User: Which surface of the bacterial flagellar protein FlgN does this nanobody cover? Residues are numbered sequentially along each chain, without an antibody numbering scheme.

Target: MKSVRGEFVRKLGCLRLELQHLEESLRTNNLSGIEDQSRSIQDLLLDLVKQQRKLTRAEQLSLRPRFASLREDALHSLEVARRILDDSLEAMLVLVKSVQETSGYGRDAQGTSIMVDRKA

Starting nanobody: QVQLQESGGGLVQPGGSLRLSCAASGSTLGDDPVGWYRQPPGKQREWVATILGPNKIYYADSVKGRFAISRDNAKNTVYLQMNDLKPEDTAVYYCNAYIDLQLSWGQGTQVTVSS

A model of the two together, with the target as the first chain:
């Protein structure tokens, strides 16, 4: 059975690879992949938080230099996911507005009911 | 220091099979994550398959159902069984492993699928 440090490190490696797979699933619009990898990432993160509390201070310090690279990879993958989701939402809103205008459901250009309110 | 060495590549006809090996030295793989990648001629490297932990396996859509990844811890080796090979599978195949948060790559093995 591997040490607490060894298992923690192995699960960090798995997390990094799952993030890469999620990024690929997002780029290729693989919905089943997105679901599977998101679930796996959530499970890994929860388990890693619990295992981190079992690491000694010396073990935490020995791993600190490696966390910067992992953090950068995770933040990059999350930003890609956010951009893909924002682009998809924007395309969907354009389509919905176009259907409303061609089907006669909406109001004229001065109508008040179905405008997305942009807020900073 | 972990060193990875791929082997098992070669020339094979379409429809044929090959088994690639990714052997580790300098450390035990155990259940550490291992991936297979390939670089077709003139193209960028692309992901093929990954084995995570004891039993979680992912495949790229282009190889799903034809390729199988497996692990033999007694031999400190991860395998990629490639069946029903097609000309588009021609590439240099690489393995990598995450051991102690360090990513190690092998040197690659050439697979050529040609009549």
């Amino acid at each position: 059975m591997k040490s607490v440090r060894g298992e923690f490190v192995r699960k960090l490696g798995c997390l990094r690879l799952e993030l890469q797979h999620l990024e690929e699933s997002l780029r290729t619009n693989n919905l089943s992949g997105i679901e599977d990898q998101s679930r796996s990432i959530q499970d890994l993160l929860l388990d890693l938080v619990k295992q981190q509390r079992k690491l000694t201070r010396a073990e935490q310090l020995s791993l600190r230099p490696r966390f910067a690279s992992l953090r950068e990879d995770a933040l990059h993958s999350l930003e890609v996911a956010r951009r893909i989701l924002d682009d998809s939402l924007e395309a969907m809103l354009v389509l919905v507005k176009s259907v409303q205008e061609t089907s006669g459901y909406g109001r004229d250009a001065q109508g008040t009911s179905i405008m997305v309110d942009r807020k900073a | 220091q972990v060193q990875l060495q791929e082997s098992g590549g070669g020339l094979v006809q379409p429809g044929g099979s090959l088994r690639l090996s990714c052997a580790a030295s300098g450390s035990t793989l155990g259940d550490d994550p291992v991936g297979w990648y390939r670089q077709p001629p003139g193209k960028q490297r692309e992901w093929v398959a990954t084995i995570l932990g004891p039993n979680k396996i992912y495949y790229a859509d282009s190889v799903k159902g034809r390729f199988a990844i497996s692990r033999d811890n007694a031999k400190n080796t991860v395998y990629l069984q490639m069946n029903d090979l097609k000309p588009e599978d021609t590439a240099v195949y690489y393995c990598n492993a995450y051991i102690d948060l360090q990513l190690s790559w092998g040197q690659g093995t050439q697979v050529t699928v040609s009549s």

Reply: It covers a mostly helical surface, centred on the target's stretch from V9 to H21. The binder's P33 in CDR1 and L52 in CDR2 lie over the target's C14 and L17. CDR2 also reaches the target's E18 and H21, while CDR3 meets its R5, R16 and R66. All structures and binding outcomes here are computed predictions, not measurements.

User: The first step changes the binder's Y to Q at position 58, D to L at position 100 and L to E at position 101. How does it fare against the starting design?

Reply: It is predicted to fare worse. The binder's Y58 hydrogen bonds to the target's E18, D100 pairs with the target's R5 and R66, and L101 rests against the target's V9, L12 and R66. The variant has no reliable placement, so its new contacts are unknown. The starting design remains the current lead.

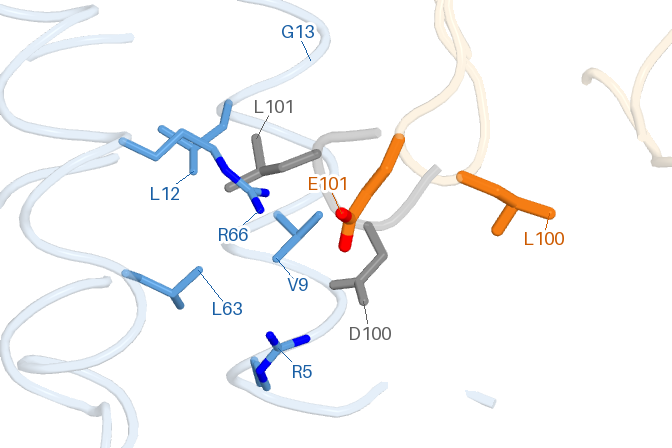
L to E at position 101 and D to L at position 100, with old side chains gray, new ones orange, and target residues including R5, V9 and R66 blue. In every panel, a dashed line is a polar contact in that particular model; the description keeps to bonds found in a majority of the models.

User: Would L to I at position 52 with D to N at position 100 raise or lower binding?

Reply: Lower it, by prediction, with no dependable pose. The binder's L52 lies against the target's C14, L17 and E18. Isoleucine branches closer to the backbone, and asparagine lacks the charge that attracts the target's arginines, so either could be responsible.

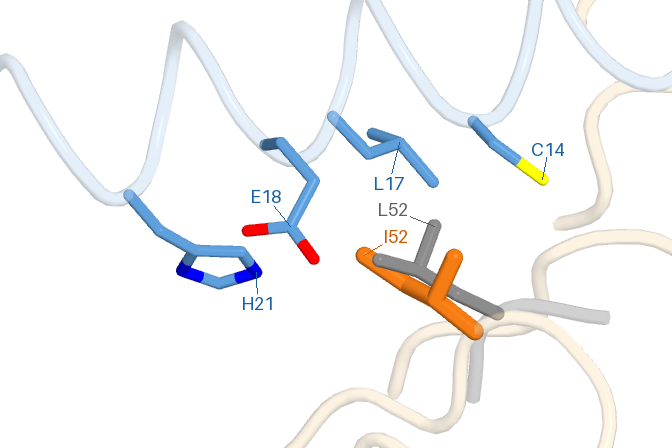
L to I at position 52, beside the target's C14, L17 and E18.

User: How should D to G at position 31, Y to W at position 98 and L to V at position 101 rank?

Reply: Below the current lead in predicted binding. The binder's D31 only grazes the target, whereas Y98 covers the target's G13 and hydrogen bonds to its R16. Tryptophan may be too bulky there, but the pose is too uncertain to tell.

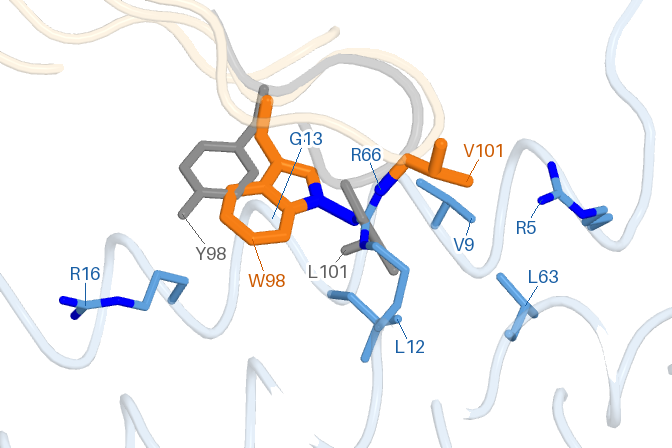
L to V at position 101 and Y to W at position 98, near the target's L12, G13 and R16.

User: How does the binder fare with L to I at position 29, Y to R at position 58 and L to V at position 101?

Reply: About equally in the prediction, so the current lead stays. The binder's R58 forms a salt bridge with the target's E18 in place of tyrosine's hydrogen bond, but gives up contact with its H21. The shorter V101 keeps the target's L12 and R66 and loses V9, while I29 makes no lasting contact. Gains and losses may cancel.

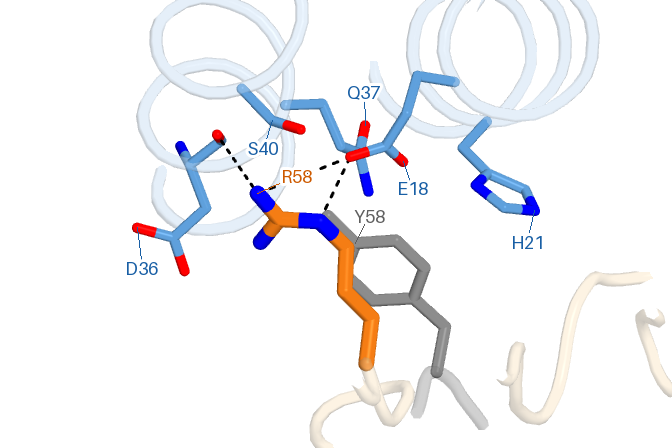
Y to R at position 58, with the target's E18, H21 and D36.

User: Would D to T at position 31, K to I at position 56 and D to E at position 100 raise or lower binding?

Reply: They are expected to lower it. The binder's K56 forms a salt bridge with the target's E18 and a hydrogen bond with its S40, neither of which an isoleucine side chain can make. Glutamate keeps the charge at position 100 but lengthens its reach. No clear pose emerges to separate these effects.

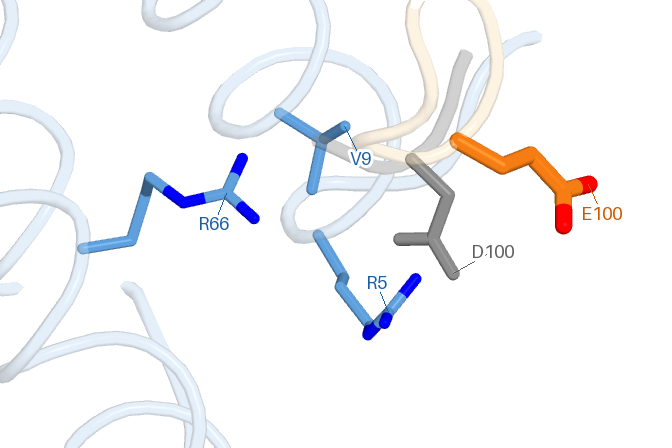
D to E at position 100, with the target's R5, V9 and R66.

User: Where do T to H at position 50, L to F at position 52 and D to F at position 100 rank?

Reply: Below the current lead, as modelled. The binder's small T50 fits against the target's H21 and hydrogen bonds to it. All the replacements bring rings into the interface, so crowding is plausible, though the variant's placement is unresolved.

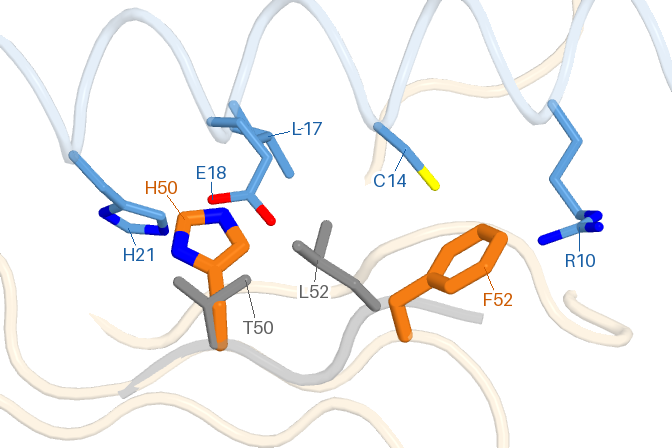
L to F at position 52 and T to H at position 50, overlaid on the earlier pose near the target's C14, L17 and H21.

User: How about K to Q at position 56, D to G at position 100 and L to A at position 101?

Reply: That variant is predicted to fare worse, with no settled pose. It removes the charges that pair with the target's E18, R5 and R66, and trims the hydrophobic side chain covering its V9 and L12. Any of these losses could matter.

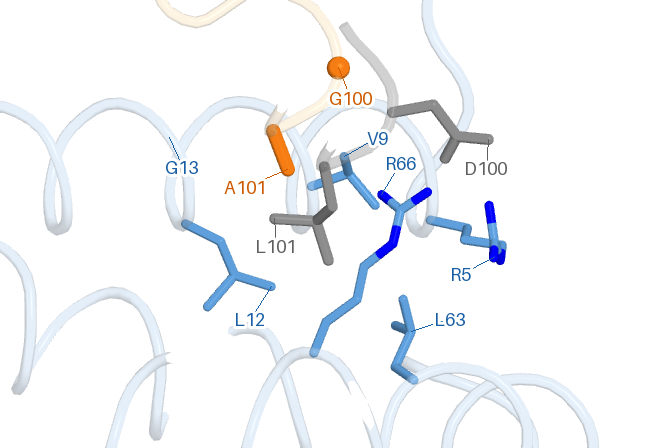
L to A at position 101 and D to G at position 100, with the target's R5, V9, L12 and R66.

User: Would G to Q at position 53 with K to T at position 56 strengthen or weaken binding?

Reply: Weaken it, the prediction suggests. The binder's G53 just brushes the target's R10, and glutamine needs more room. Threonine is neutral and probably too short to replace lysine's links to the target's E18 and S40. The new contacts cannot be assigned.

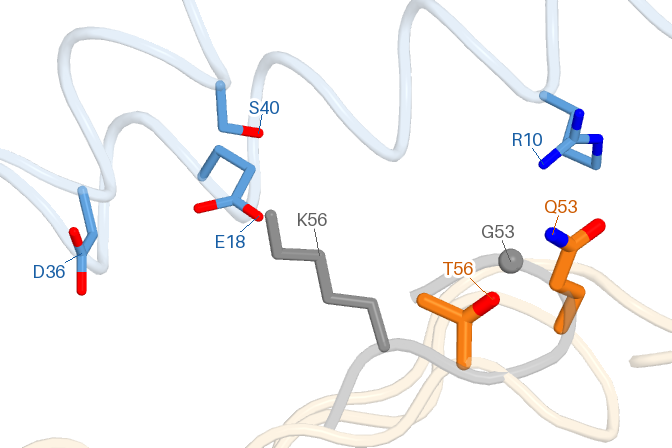
G to Q at position 53 and K to T at position 56, near the target's R10, E18 and S40.

User: How should P to L at position 33, G to M at position 53 and Y to F at position 98 be ranked?

Reply: Below the current lead, by computation. The binder's P33 nestles against the target's G13, C14 and L17, where a compact, rigid ring may suit the close approach. Methionine adds bulk and phenylalanine drops a hydroxyl, but without a trustworthy pose no single change takes the blame.

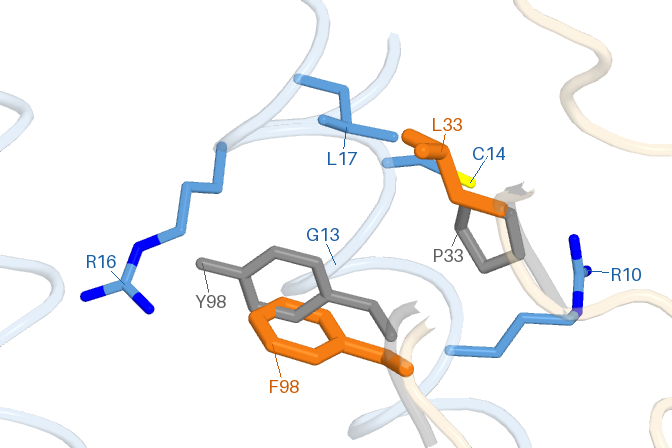
Y to F at position 98 and P to L at position 33, overlaid on the earlier pose beside the target's G13, R16 and L17.

User: How does P to D at position 33 with Y to W at position 98 fare?

Reply: Worse, in the prediction. Aspartate would bring a charge to the largely nonpolar patch under the proline, and tryptophan would enlarge the ring over the target's G13. Both explanations are inferences, since the variant finds no convincing position.

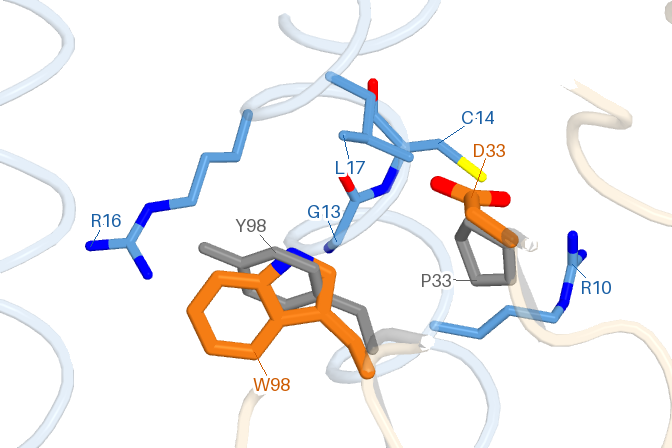
Y to W at position 98 and P to D at position 33, overlaid on the earlier pose by the target's G13, C14 and R16.

User: Would D to E at position 32, P to N at position 33 and D to N at position 100 raise or lower binding?

Reply: Predicted binding falls, and the pose is uncertain. The binder's D32 forms a salt bridge with the target's K2. Glutamate could preserve that, but the variant also loses the proline ring and the charge facing the target's R5 and R66.

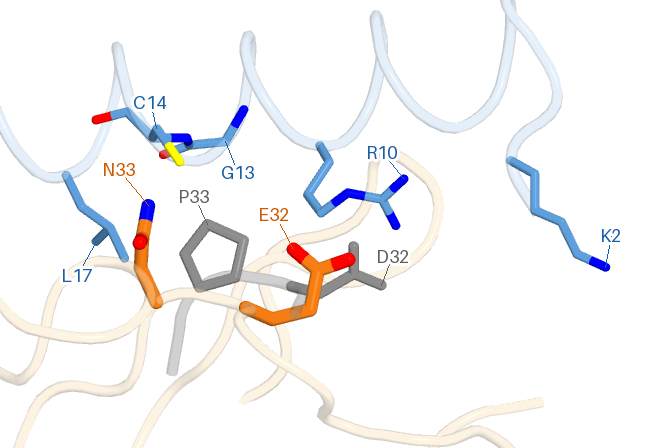
P to N at position 33 and D to E at position 32, with the target's K2, C14 and L17.

User: Where does N to D at position 55 with Q to A at position 102 rank?

Reply: Below the current lead, as predicted binding goes. The binder's N55 has no stable contact and Q102 only skims the target's R66. The variant cannot be placed reliably, and the contacts do not explain the result.

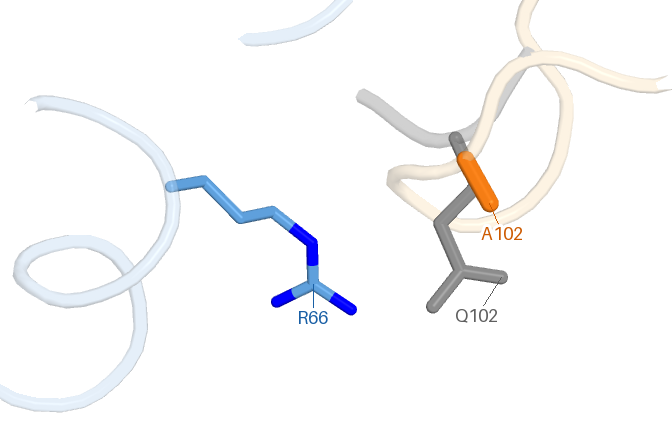
Q to A at position 102, overlaid on the earlier pose beside the target's R66.

User: How does Y to R at position 58 with Y to F at position 98 fare?

Reply: It is predicted to fare better, and becomes the current lead. Where tyrosine hydrogen bonds to the target's E18, the binder's R58 forms salt bridges with the target's E18 and D36, matching a positive charge to an acidic patch. The binder's F98 loses the hydrogen bond to the target's R16 and settles against its L12 and G13.

Nearby, the binder's W47 gains a hydrogen bond to the target's H21. The binder's D100 lets go of the target's R66, while L101 gains a backbone hydrogen bond to that arginine and leaves the target's L12. Both changes appear in earlier steps without a gain, so their companions seem to matter.

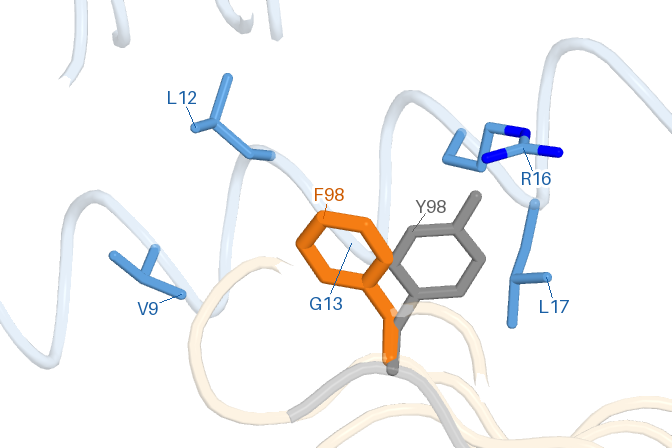
Y to F at position 98, with the target's L12, G13 and R16.

User: From this lead, would R to N at position 58 with L to K at position 103 raise or lower binding?

Reply: Lower it sharply, by prediction, leaving no credible pose. Asparagine cannot form salt bridges with the target's E18 and D36. The binder's L103 lightly touches the target's R16, L17 and Q20, and a lysine there might be repelled by that arginine.

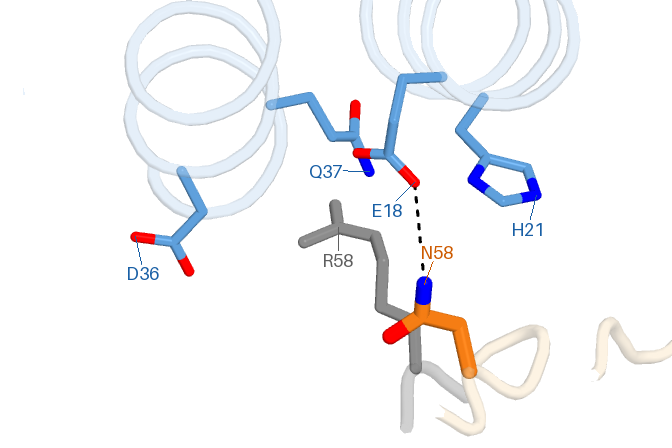
R to N at position 58, with the target's E18, H21 and D36.

User: How should R to A at position 58 with F to L at position 98 rank?

Reply: Far below the current lead in modelled binding. Alanine removes the charge facing the target's acidic patch, and leucine replaces the flat ring over its L12 and G13. With the pose undetermined, their shares of the loss are unknown.

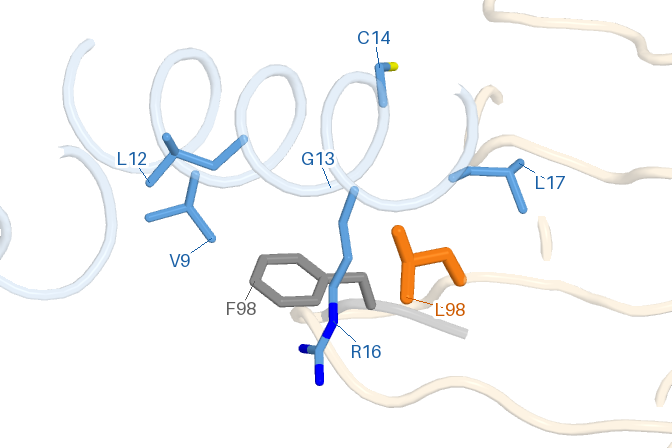
F to L at position 98, near the target's L12, G13 and R16.

User: How do D to N at position 31, L to I at position 52 and F to W at position 98 fare?

Reply: Worse, according to the prediction. The binder's N31 still grazes the target's R10, and I52 keeps contact with the target's C14 and E18. The binder's W98 stays over the target's G13 but trades its L12 for R16, while R58 adds contact with the target's E18 and H21. The larger ring or the different branching may fit less well, though the contacts show no obvious defect.

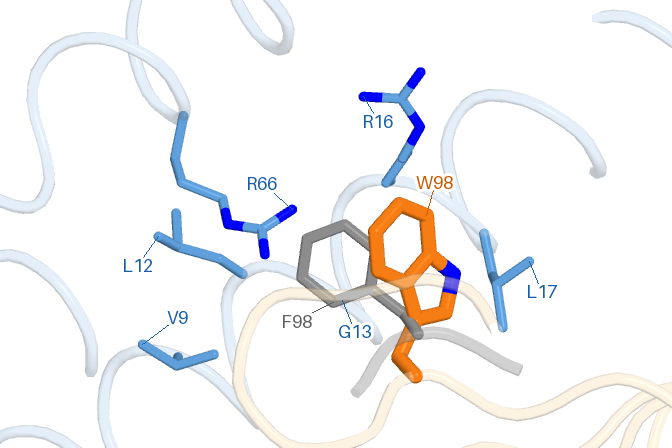
F to W at position 98, beside the target's L12, G13 and R16.

User: Would N to D at position 55, I to V at position 99 and L to F at position 103 raise or lower binding?

Reply: They are predicted to raise it greatly, and this variant becomes the current lead. Where leucine only brushes the surface, the binder's F103 lies against the target's R16 and L17. A broad aromatic ring suits both arginine's long side chain and a hydrophobic leucine. The binder's R58 also gains contact with the target's H21.

Binder positions 55 and 99 make no persistent contact before or after. That makes F103 the most visible explanation, but the step does not isolate it.

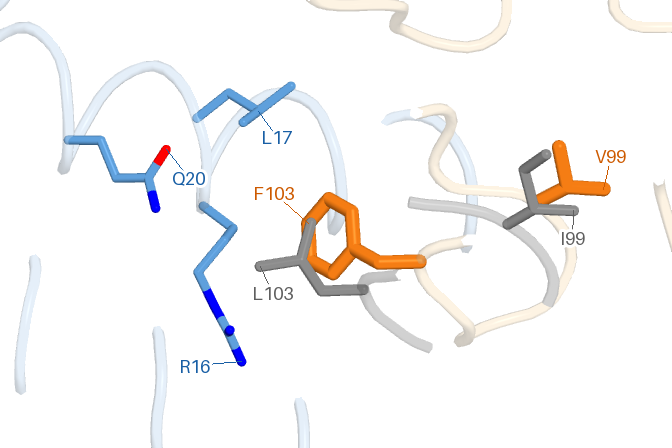
L to F at position 103 and I to V at position 99, with the target's R16, L17 and Q20.

User: Where does R to Y at position 58 with F to Y at position 98 rank?

Reply: Far below the current lead in the prediction. The binder's Y58 touches the target's E18, H21 and Q37, but offers E18 a hydrogen bond in place of a salt bridge. The binder's Y98 touches the target's R16 as well as G13, and T50 loses its close fit against the target's H21. Touching more residues evidently need not help. This reversal supports R58 and F98 as a pair, without separating them.

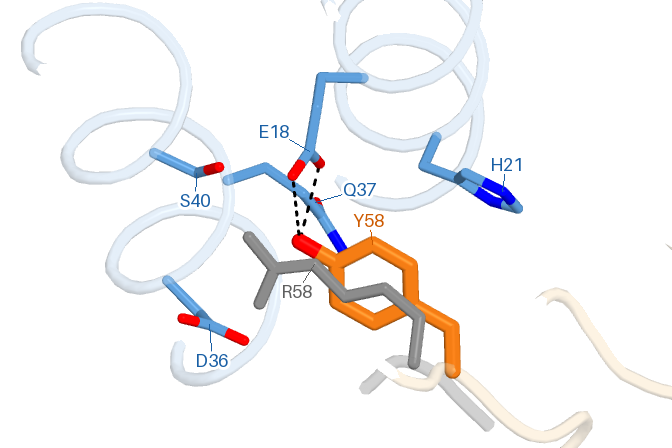
R to Y at position 58, with the target's E18, H21 and Q37.

User: Which design is best overall, and what does this target want from a binder?

Reply: The best carries N to D at position 55, Y to R at position 58, Y to F at position 98, I to V at position 99 and L to F at position 103. Its predicted binding is far better than the starting design's, with moderate confidence in the interface.

Final nanobody: QVQLQESGGGLVQPGGSLRLSCAASGSTLGDDPVGWYRQPPGKQREWVATILGPDKIRYADSVKGRFAISRDNAKNTVYLQMNDLKPEDTAVYYCNAFVDLQFSWGQGTQVTVSS

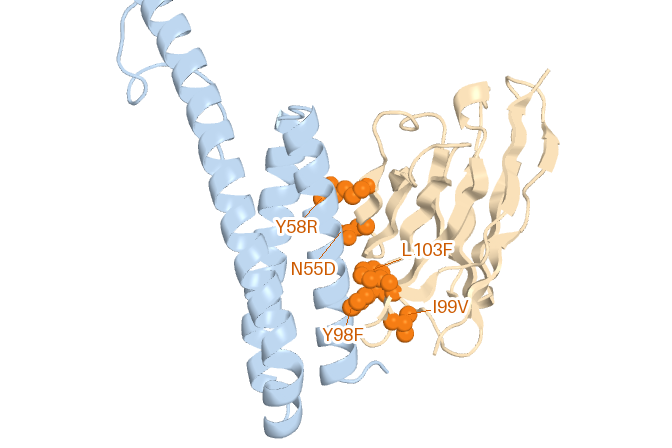
The whole final complex, with the target pale blue, the binder pale orange and side chains that differ from the start as orange spheres.

The predictions favor a nonpolar centre. The binder's compact P33 and its L52 cover the target's C14 and L17, F98 lies over the target's G13, and F103 meets the target's R16 and L17. The binder's hydrophobic L101 extends this cover to the target's V9, L63 and R66.

Around that centre, they favor complementary polar groups. The binder's R58 pairs with the target's E18, K56 hydrogen bonds to the target's S40, and T50 and W47 hold the target's H21. The binder's acidic D32 and D100 meet the target's K2 and R5, respectively.

They disfavor variants that replace the binder's P33, L52, K56 or D100, give up R58, or carry tryptophan or leucine at position 98 or lysine at position 103. Every step combines changes, so these preferences are firmer for the combinations than for any one residue.